# Fitting a minibinder sheet to a HEAT repeat protein

The surface covered by the binder is a largely nonpolar patch of neighboring helices, bordered by polar and charged residues. It belongs to a bacterial HEAT repeat-containing protein, and an 85-residue minibinder lays a four-stranded sheet across it.

Target sequence: MDPKSLSGKFPWITKEGFFDPAQYPIDGVLKQALSNDDQQFRTGLHLLWSMYHHGRQEAAVFLLGLLVACEDDWERRIRIVEALNGVDTKPCANLLFGELRRVKSSNTTRRYLASVIKVLASLPTDLTRAGFESLAQDKSFSQKMRDKFKAVLRNDPFGDEFPW

Starting binder sequence: MLDLSDEELKEKAKKALEFMYKELGERNIDDVDEDTIELYLLPFKLRGKDIEVFLFKFYRKDGRKVVMWVFIDGDKVFNFFINVN

This is the structural model for those sequences.
Amino acid sequence: MDPKSLSGKFPWITKEGFFDPAQYPIDGVLKQALSNDDQQFRTGLHLLWSMYHHGRQEAAVFLLGLLVACEDDWERRIRIVEALNGVDTKPCANLLFGELRRVKSSNTTRRYLASVIKVLASLPTDLTRAGFESLAQDKSFSQKMRDKFKAVLRNDPFGDEFPW
Amino acid sequence: MLDLSDEELKEKAKKALEFMYKELGERNIDDVDEDTIELYLLPFKLRGKDIEVFLFKFYRKDGRKVVMWVFIDGDKVFNFFINVN
């Protein structure tokens, strides 16, 4: 189908036939991202991520809300956390630090916690330094966990090689 | 995080909760399992303006999940999104 032939039928298709994420309806995307169907869920996540990176700042709020709304489906939670990559905001950092304190490390949560640390480590240091410093000094975490937080603070290129 | 006093935050949360129940009533949803209500504050800056977003997650008594975002600018709700499963 020629994308230009869709112009005027859908407000999110420009006269040149390009997708305009600023015009795409977010209600439908949220419904997809909240779906139990894995394909719809993944599509909704990708669309929200794309909307954010094309200037729809409210998409970040919806991505954060999906993490809050998600049950303890650790594979879905990993997908949501991965979609937060590059969401360089203080609320994103705060929510992810909260996840590290809320979710106890276990065989079933280890991959999720690793994904949270990875995304936090990719955020600007002015958003994350205080949080990692606090975690590194929190004796409720094991020494191995505190060492991982310290490795992030040092910008250690081998930090992600630590076993979980 | 928004720089709000505890009292200001409580007033905005009350406004968001009142809006939620009003919207549910307009949708003929009267079976909220109130013991399941979770409320989250997602502060956000939109085009330089501080916006409070209140996220509600709860279940209806028949088990259907509801998720609702309520957007507040100052003392007014200016947008919302709701999903009823």

The structures are predictions, and the effect of each change is inferred from them, with nothing measured. Each design is made from, and compared with, the parent sequence, meaning the best one so far.

At the start, binder Trp69, Phe71 and Phe81 gather around target Phe62, while binder Tyr40 and Leu55 rest on target Val68. On one side, a binder loop carrying Phe44 and Arg47 meets target Gln57. On the other, binder Lys57 and Tyr59 reach target Glu71.

## The borders of the patch

Design 1, Arg47Glu, ranks level with the parent sequence, which is kept. Binder Arg47 makes a backbone hydrogen bond to target Gln57, whereas glutamate only grazes that residue. Elsewhere, binder Trp69 gains contact with target Leu30. Since reversing the charge makes little difference, a positive side chain appears dispensable in this setting.

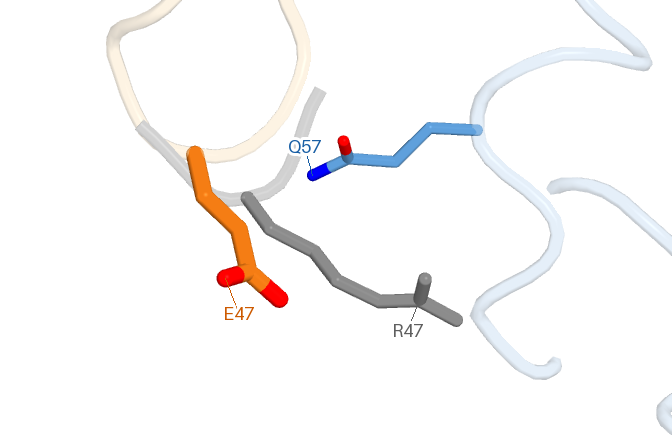
Arg47Glu beside target Gln57, with the old side chain in gray, the new one in orange and target residues in blue. The close-ups each come from a single predicted structure, whose polar contacts are dashed; the text goes by what most predictions agree on, which may be fewer bonds.

Design 2, Tyr40Asp + Lys57Glu, ranks far worse and is discarded. In the parent sequence, binder Tyr40 lies against target Val68, and binder Lys57 touches target Ala69 and forms a salt bridge with target Glu71. The new design cannot be placed reliably on the target. Aspartate would bring charge to a nonpolar contact, and glutamate would face another acid, so either change could be responsible.

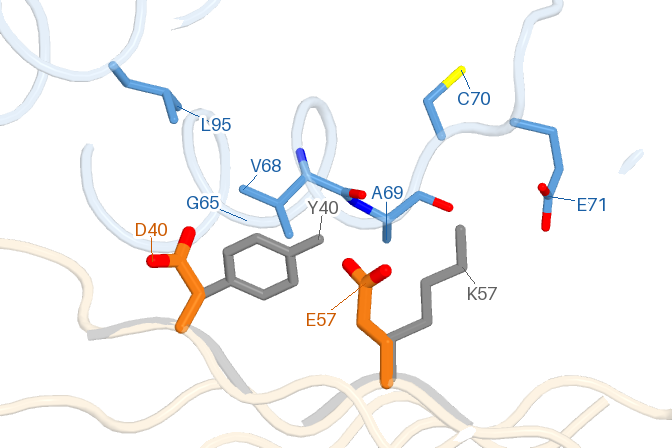
Tyr40Asp + Lys57Glu laid onto the parent sequence's pose, near target Val68, Ala69, Glu71 and Leu95.

With Leu55Phe + Asn85Gln, design 3, the modelled interaction gets stronger, and this becomes the parent sequence. On the binder's second strand, Leu55 covers target Gly65 and Val68, and phenylalanine extends that coverage to Ala69. Binder Val67 meanwhile shifts from target Ala69 to Leu34. The binder's terminal residue, 85, only brushes target Asn36 in either form. Glycine leaves room on a helix surface for a broad ring, making Phe55 the likelier contributor, although neither change is tested alone.

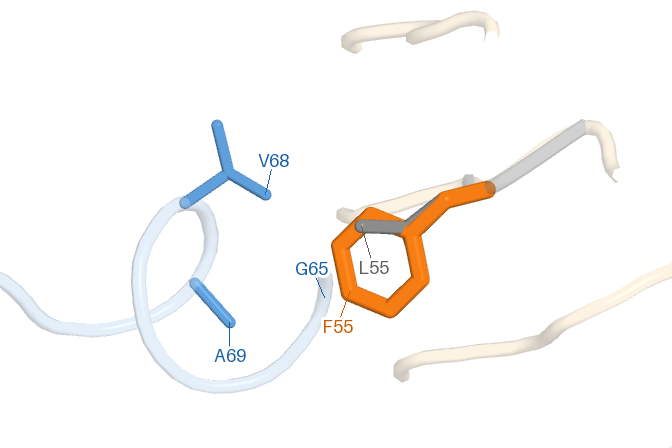
Leu55Phe against target Gly65, Val68 and Ala69.

Design 4, Lys65Gln, ranks better and is carried forward. On the binder's third strand, glutamine keeps the lysine's hydrogen bond to the backbone of target Ala69 and adds one to target Glu71. Binder Lys57 now packs against target Val68 and bonds to its backbone, while binder Phe55 loses Ala69. The shorter, neutral amide may fit this helix end better, though the benefit could also lie in the adjustment of its neighbors.

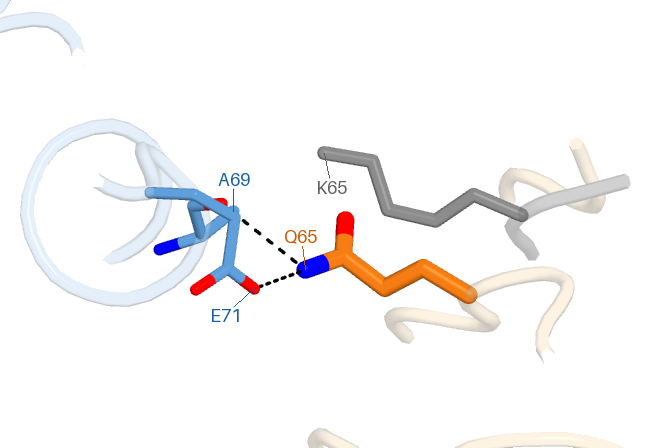
Lys65Gln beside target Ala69 and Glu71.

## The aromatic center and the helix behind the sheet

Design 5, Met1Ser + Glu26Leu, is expected to hurt binding greatly and is set aside. Neither the binder's first residue nor position 26, in its first helix, holds a steady contact with the target before or after. The salt bridge from binder Lys57 to target Glu71 disappears, but the contacts do not account for so large a decline. An indirect effect on the binder's fold is possible.

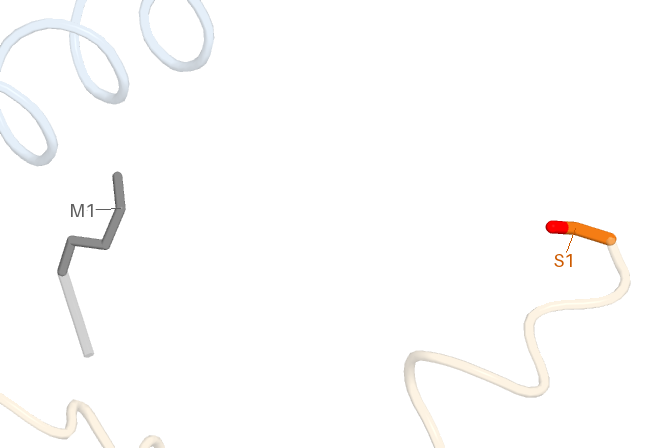
Met1Ser, with the old binder laid onto the new pose and no target residue near enough to draw.

Design 6, Trp69Thr + Phe81Arg, also ranks far worse, and the parent sequence stays. Binder Trp69, on the third strand, covers target Leu30, Phe62 and Gly65 and hydrogen bonds to the backbone of Val61. Binder Phe81, on the fourth, lies against target Ile26, Asp27, Leu30 and Phe62. Without these rings, no dependable binding arrangement emerges. Threonine is probably too small for the space, and arginine may be poorly suited to mostly nonpolar surroundings, but their effects cannot be separated.

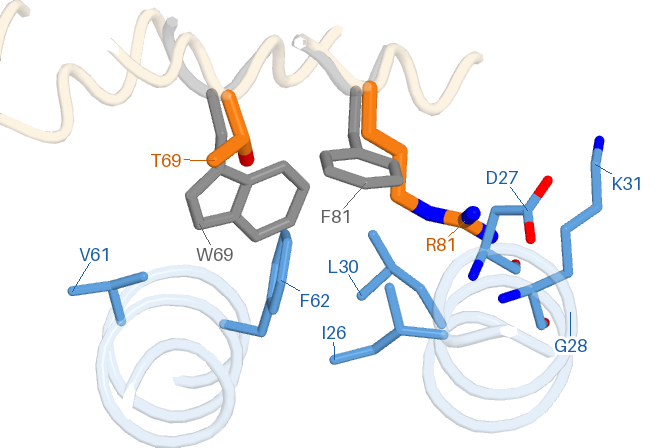
Trp69Thr + Phe81Arg laid onto the parent sequence's pose, near target Ile26, Asp27, Leu30, Val61 and Phe62.

Phe81Tyr, design 7, leaves the modelled interaction about the same and is not adopted. Tyrosine meets the same target residues as phenylalanine, so the site seems to accommodate a hydroxyl on the ring. Binder Gln65 loses its hydrogen bond to target Glu71 with no evident penalty, a caution against relying on that bond to explain design 4.

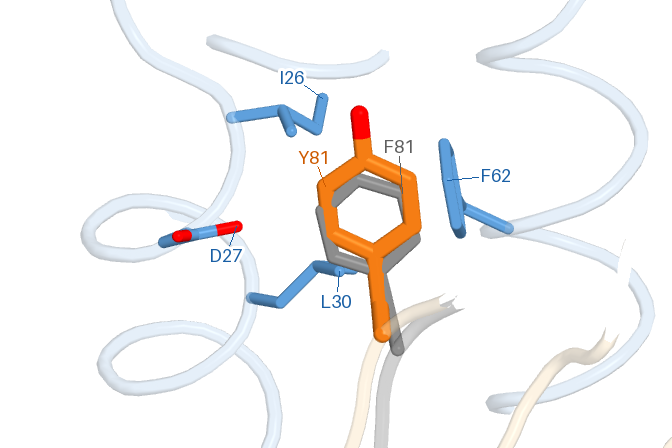
Phe81Tyr against target Ile26, Asp27, Leu30 and Phe62.

## The loop facing target Gln57

Design 8, Leu46Ile, ranks worse and is dropped. Leucine in this binder loop lightly touches target Gln57 and Glu58, and isoleucine retains only the touch on Gln57. Binder Trp69 gains contact with target Leu34. These small differences explain little, but a side chain that branches next to the backbone may suit the loop's shape less well.

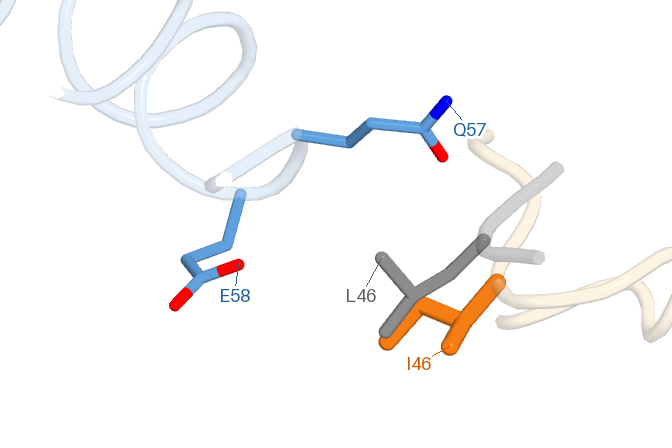
Leu46Ile near target Gln57 and Glu58.

The modelled interaction also gets weaker with Arg47Asp, design 9, so the parent sequence stands. The backbone hydrogen bond from binder position 47 to target Gln57 gives way to a glancing contact. Glutamate loses the same bond in design 1 without a penalty, so neither that loss nor negative charge alone is a sufficient reason. Aspartate's shorter side chain may matter, as may the changes made to the parent sequence since then.

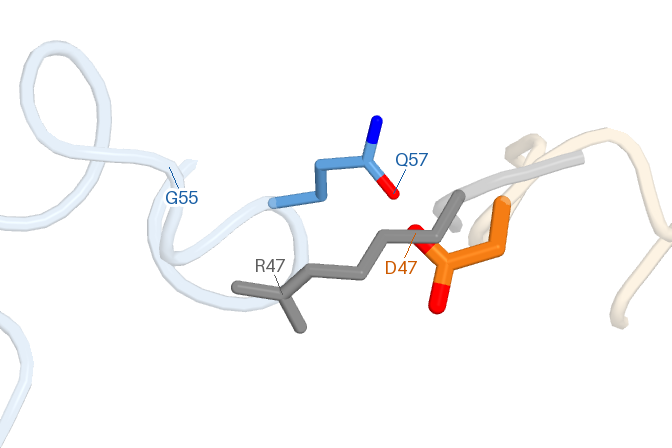
Arg47Asp near target Gly55 and Gln57.

Design 10, Phe44Lys, ranks far worse and is not kept. Binder Phe44 rests on target Gln57, Glu58 and Val61, but lysine finds no lasting partner. Farther away, binder Phe81 loses target Ile26, and binder Gln65 gains packing against target Ala69. A long, positive side chain may disturb this loop, which already carries Arg47. This design alone cannot distinguish the cost of adding lysine from that of removing the ring.

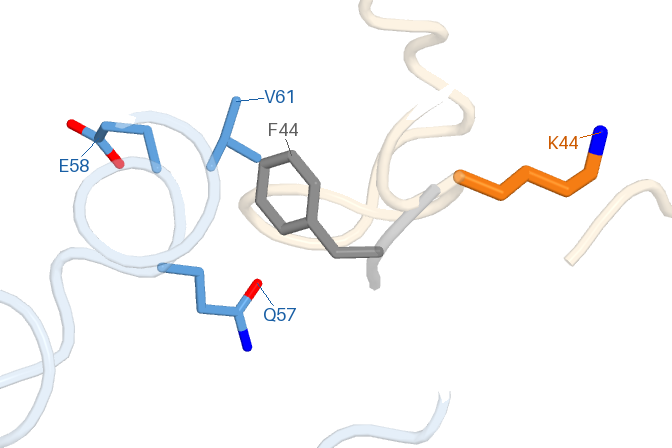
Phe44Lys near target Gln57, Glu58 and Val61.

## The sheet over target Val61, and the binder's periphery

Val67Met + Phe71Val, design 11, is expected to hurt severely and is abandoned. Both positions lie on the binder's third strand, where Val67 just reaches target Ala69 and Phe71 covers target Val61 and Phe62. The prediction no longer settles on a convincing complex. Valine at 71 could leave a hollow, while methionine at 67 could crowd its neighbors or favor the strand less.

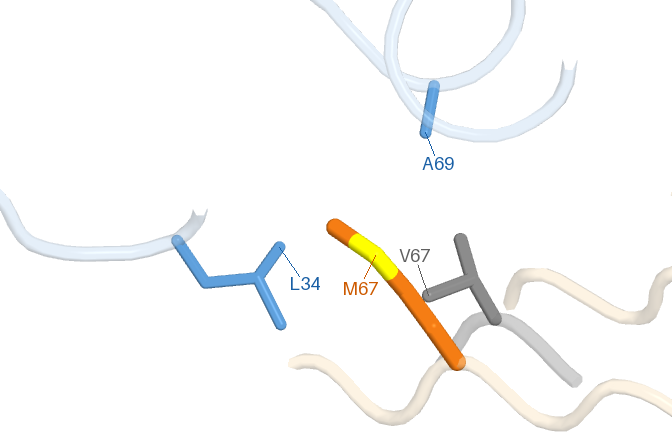
Val67Met near target Leu34 and Ala69.

Design 12, Leu42Ala, ranks worse, leaving the parent sequence in place. From the binder's first strand, leucine reaches target Val61 and Leu64, whereas alanine contacts only target Pro91. Binder Phe71 picks up target Glu58, apparently without making up the loss. A methyl group is probably too short to bury this nonpolar stretch of helix.

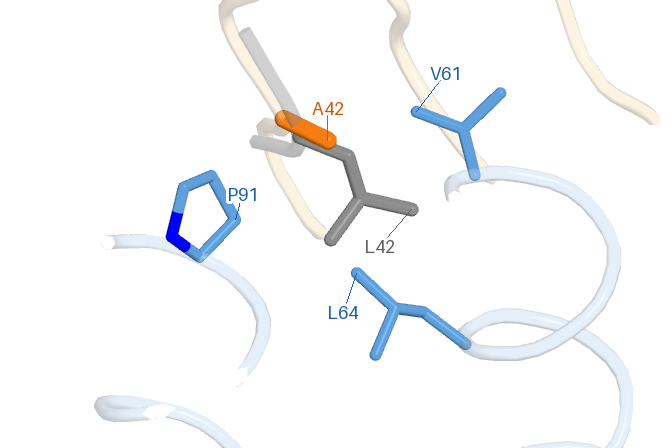
Leu42Ala among target Val61, Leu64 and Pro91.

Design 13, Ser5Thr, makes no appreciable difference to the ranking and is not retained. Neither residue, in a loop near the binder's amino terminus, has a stable contact with the target. The hydrogen bond from binder Gln65 to target Glu71 again disappears at no apparent cost.

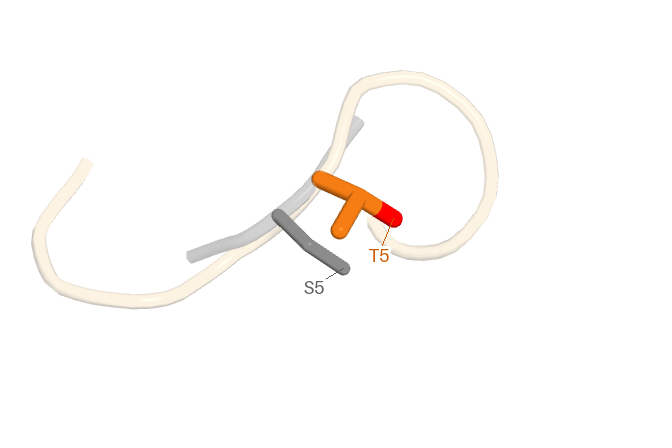
Ser5Thr, with no target residue close enough to be shown.

Pro43Ser, design 14, is expected to help and gives the new parent sequence. Proline in the binder's first strand packs against target Pro91, while serine only skims Pro91 and Val61. Binder Gln65 gains packing on target Ala69, and binder Lys57 loses its salt bridge to target Glu71. These contacts offer no clear reason for the gain. Serine restores a backbone NH and removes proline's restraint, which may let the strand and adjoining loop settle more comfortably.

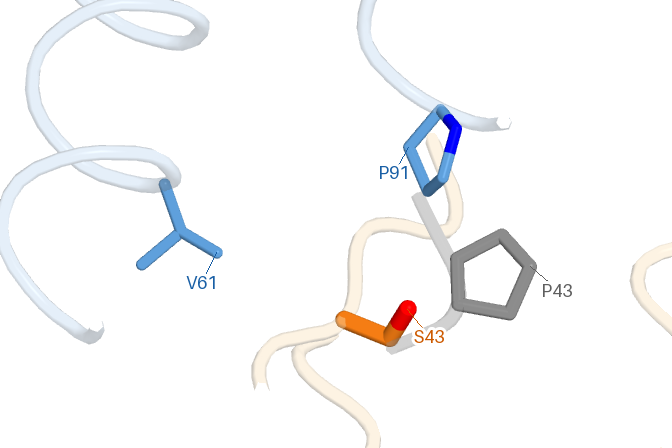
Pro43Ser near target Val61 and Pro91.

Design 15, Leu42Asn + Phe71Asp, ranks far worse and is discarded. Binder Leu42 covers target Val61 and Leu64, and binder Phe71 covers target Val61 and Phe62. With both replaced, the binder's position becomes uncertain. Burying an amide and a carboxylate against these hydrocarbons would cost them their hydrogen bonds to water. The result fits designs 11 and 12, though it isolates neither position.

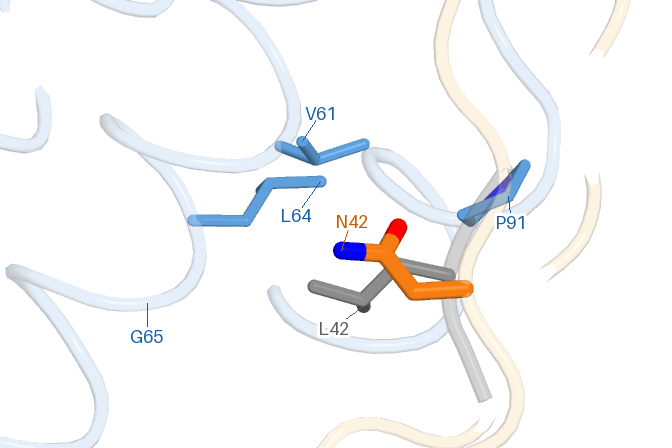
Leu42Asn laid onto the parent sequence's pose, near target Val61, Leu64, Gly65 and Pro91.

## The side bordered by target Arg56 and Glu58

For design 16, Phe44Ser + Phe81Tyr, the modelled interaction gets stronger, and both changes enter the parent sequence. Binder Ser44 gives up the ring's packing on target Gln57, Glu58 and Val61, while binder Tyr81 keeps the contacts of Phe81. Binder Arg47 regains its backbone hydrogen bond to target Gln57 and forms a salt bridge with Glu58, despite also approaching the positive Arg56.

Phe81Tyr alone is neutral in design 7, which points toward Ser44, although the parent sequence differs and the changes may cooperate. A small residue may give Arg47 room to engage. The ring at 44 is evidently dispensable here, so the decline in design 10 more likely reflects the lysine itself.

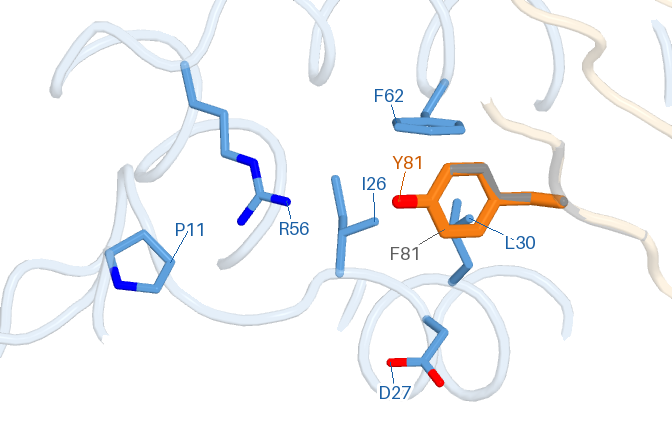
Phe81Tyr among target Ile26, Asp27, Leu30, Arg56 and Phe62.

Design 17, Leu46Val + Arg60Ser, ranks worse and is not carried forward. Binder Leu46 by now packs against target Gln57 and Glu58, and valine reaches only Glu58. Binder position 60, on the second strand, has no persistent target contact in either form, while binder Gln85 gains a hydrogen bond to the backbone of target Leu34. As in design 8, branching near the backbone may be unfavorable at 46, but Arg60Ser could contribute too.

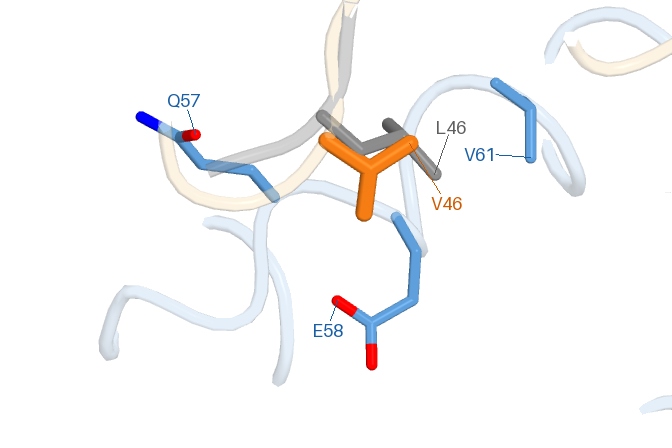
Leu46Val near target Gln57, Glu58 and Val61.

## The interface as a whole

Design 16 is the best overall. It carries Pro43Ser + Phe44Ser + Leu55Phe + Lys65Gln + Phe81Tyr + Asn85Gln, ranks far better than the starting binder and has a confidently predicted interface.

Final binder sequence: MLDLSDEELKEKAKKALEFMYKELGERNIDDVDEDTIELYLLSSKLRGKDIEVFFFKFYRKDGRQVVMWVFIDGDKVFNFYINVQ

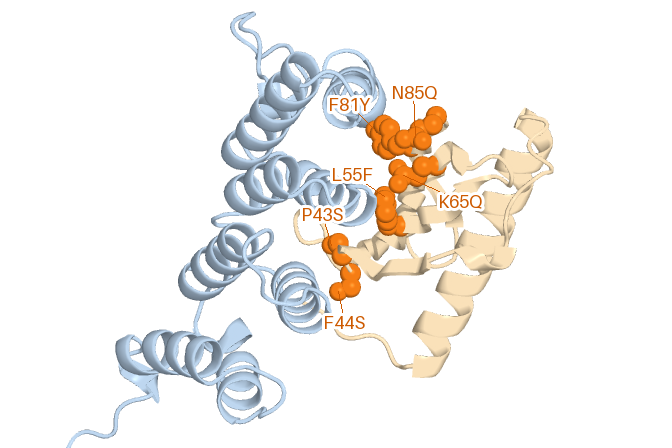
The final complex, with the target in pale blue, the binder in pale orange and side chains that differ from the start as orange spheres.

The predictions favor a broad nonpolar sheet over target Leu30, Leu34, Val61, Phe62, Leu64, Gly65 and Val68. Binder Trp69 sits at its center and also bonds to the target backbone. Around it, the preferred designs have leucine at 42, aromatic rings at 40, 55 and 71, and either phenylalanine or tyrosine at 81. Shrinking these side chains or giving them charge is disfavored wherever tried, though most of that evidence comes from paired changes.

At the border near target Ala69 and Glu71, the predictions favor hydrogen bond donors, namely binder Lys57, Tyr59 and Gln65, without requiring a salt bridge. Near target Gln57 and Glu58, they favor serine at binder positions 43 and 44, followed by Leu46 and Arg47. The choices to avoid there are lysine at 44, aspartate at 47, and isoleucine or probably valine at 46. Even positions away from the target call for care, since changes there can weaken the predicted interaction.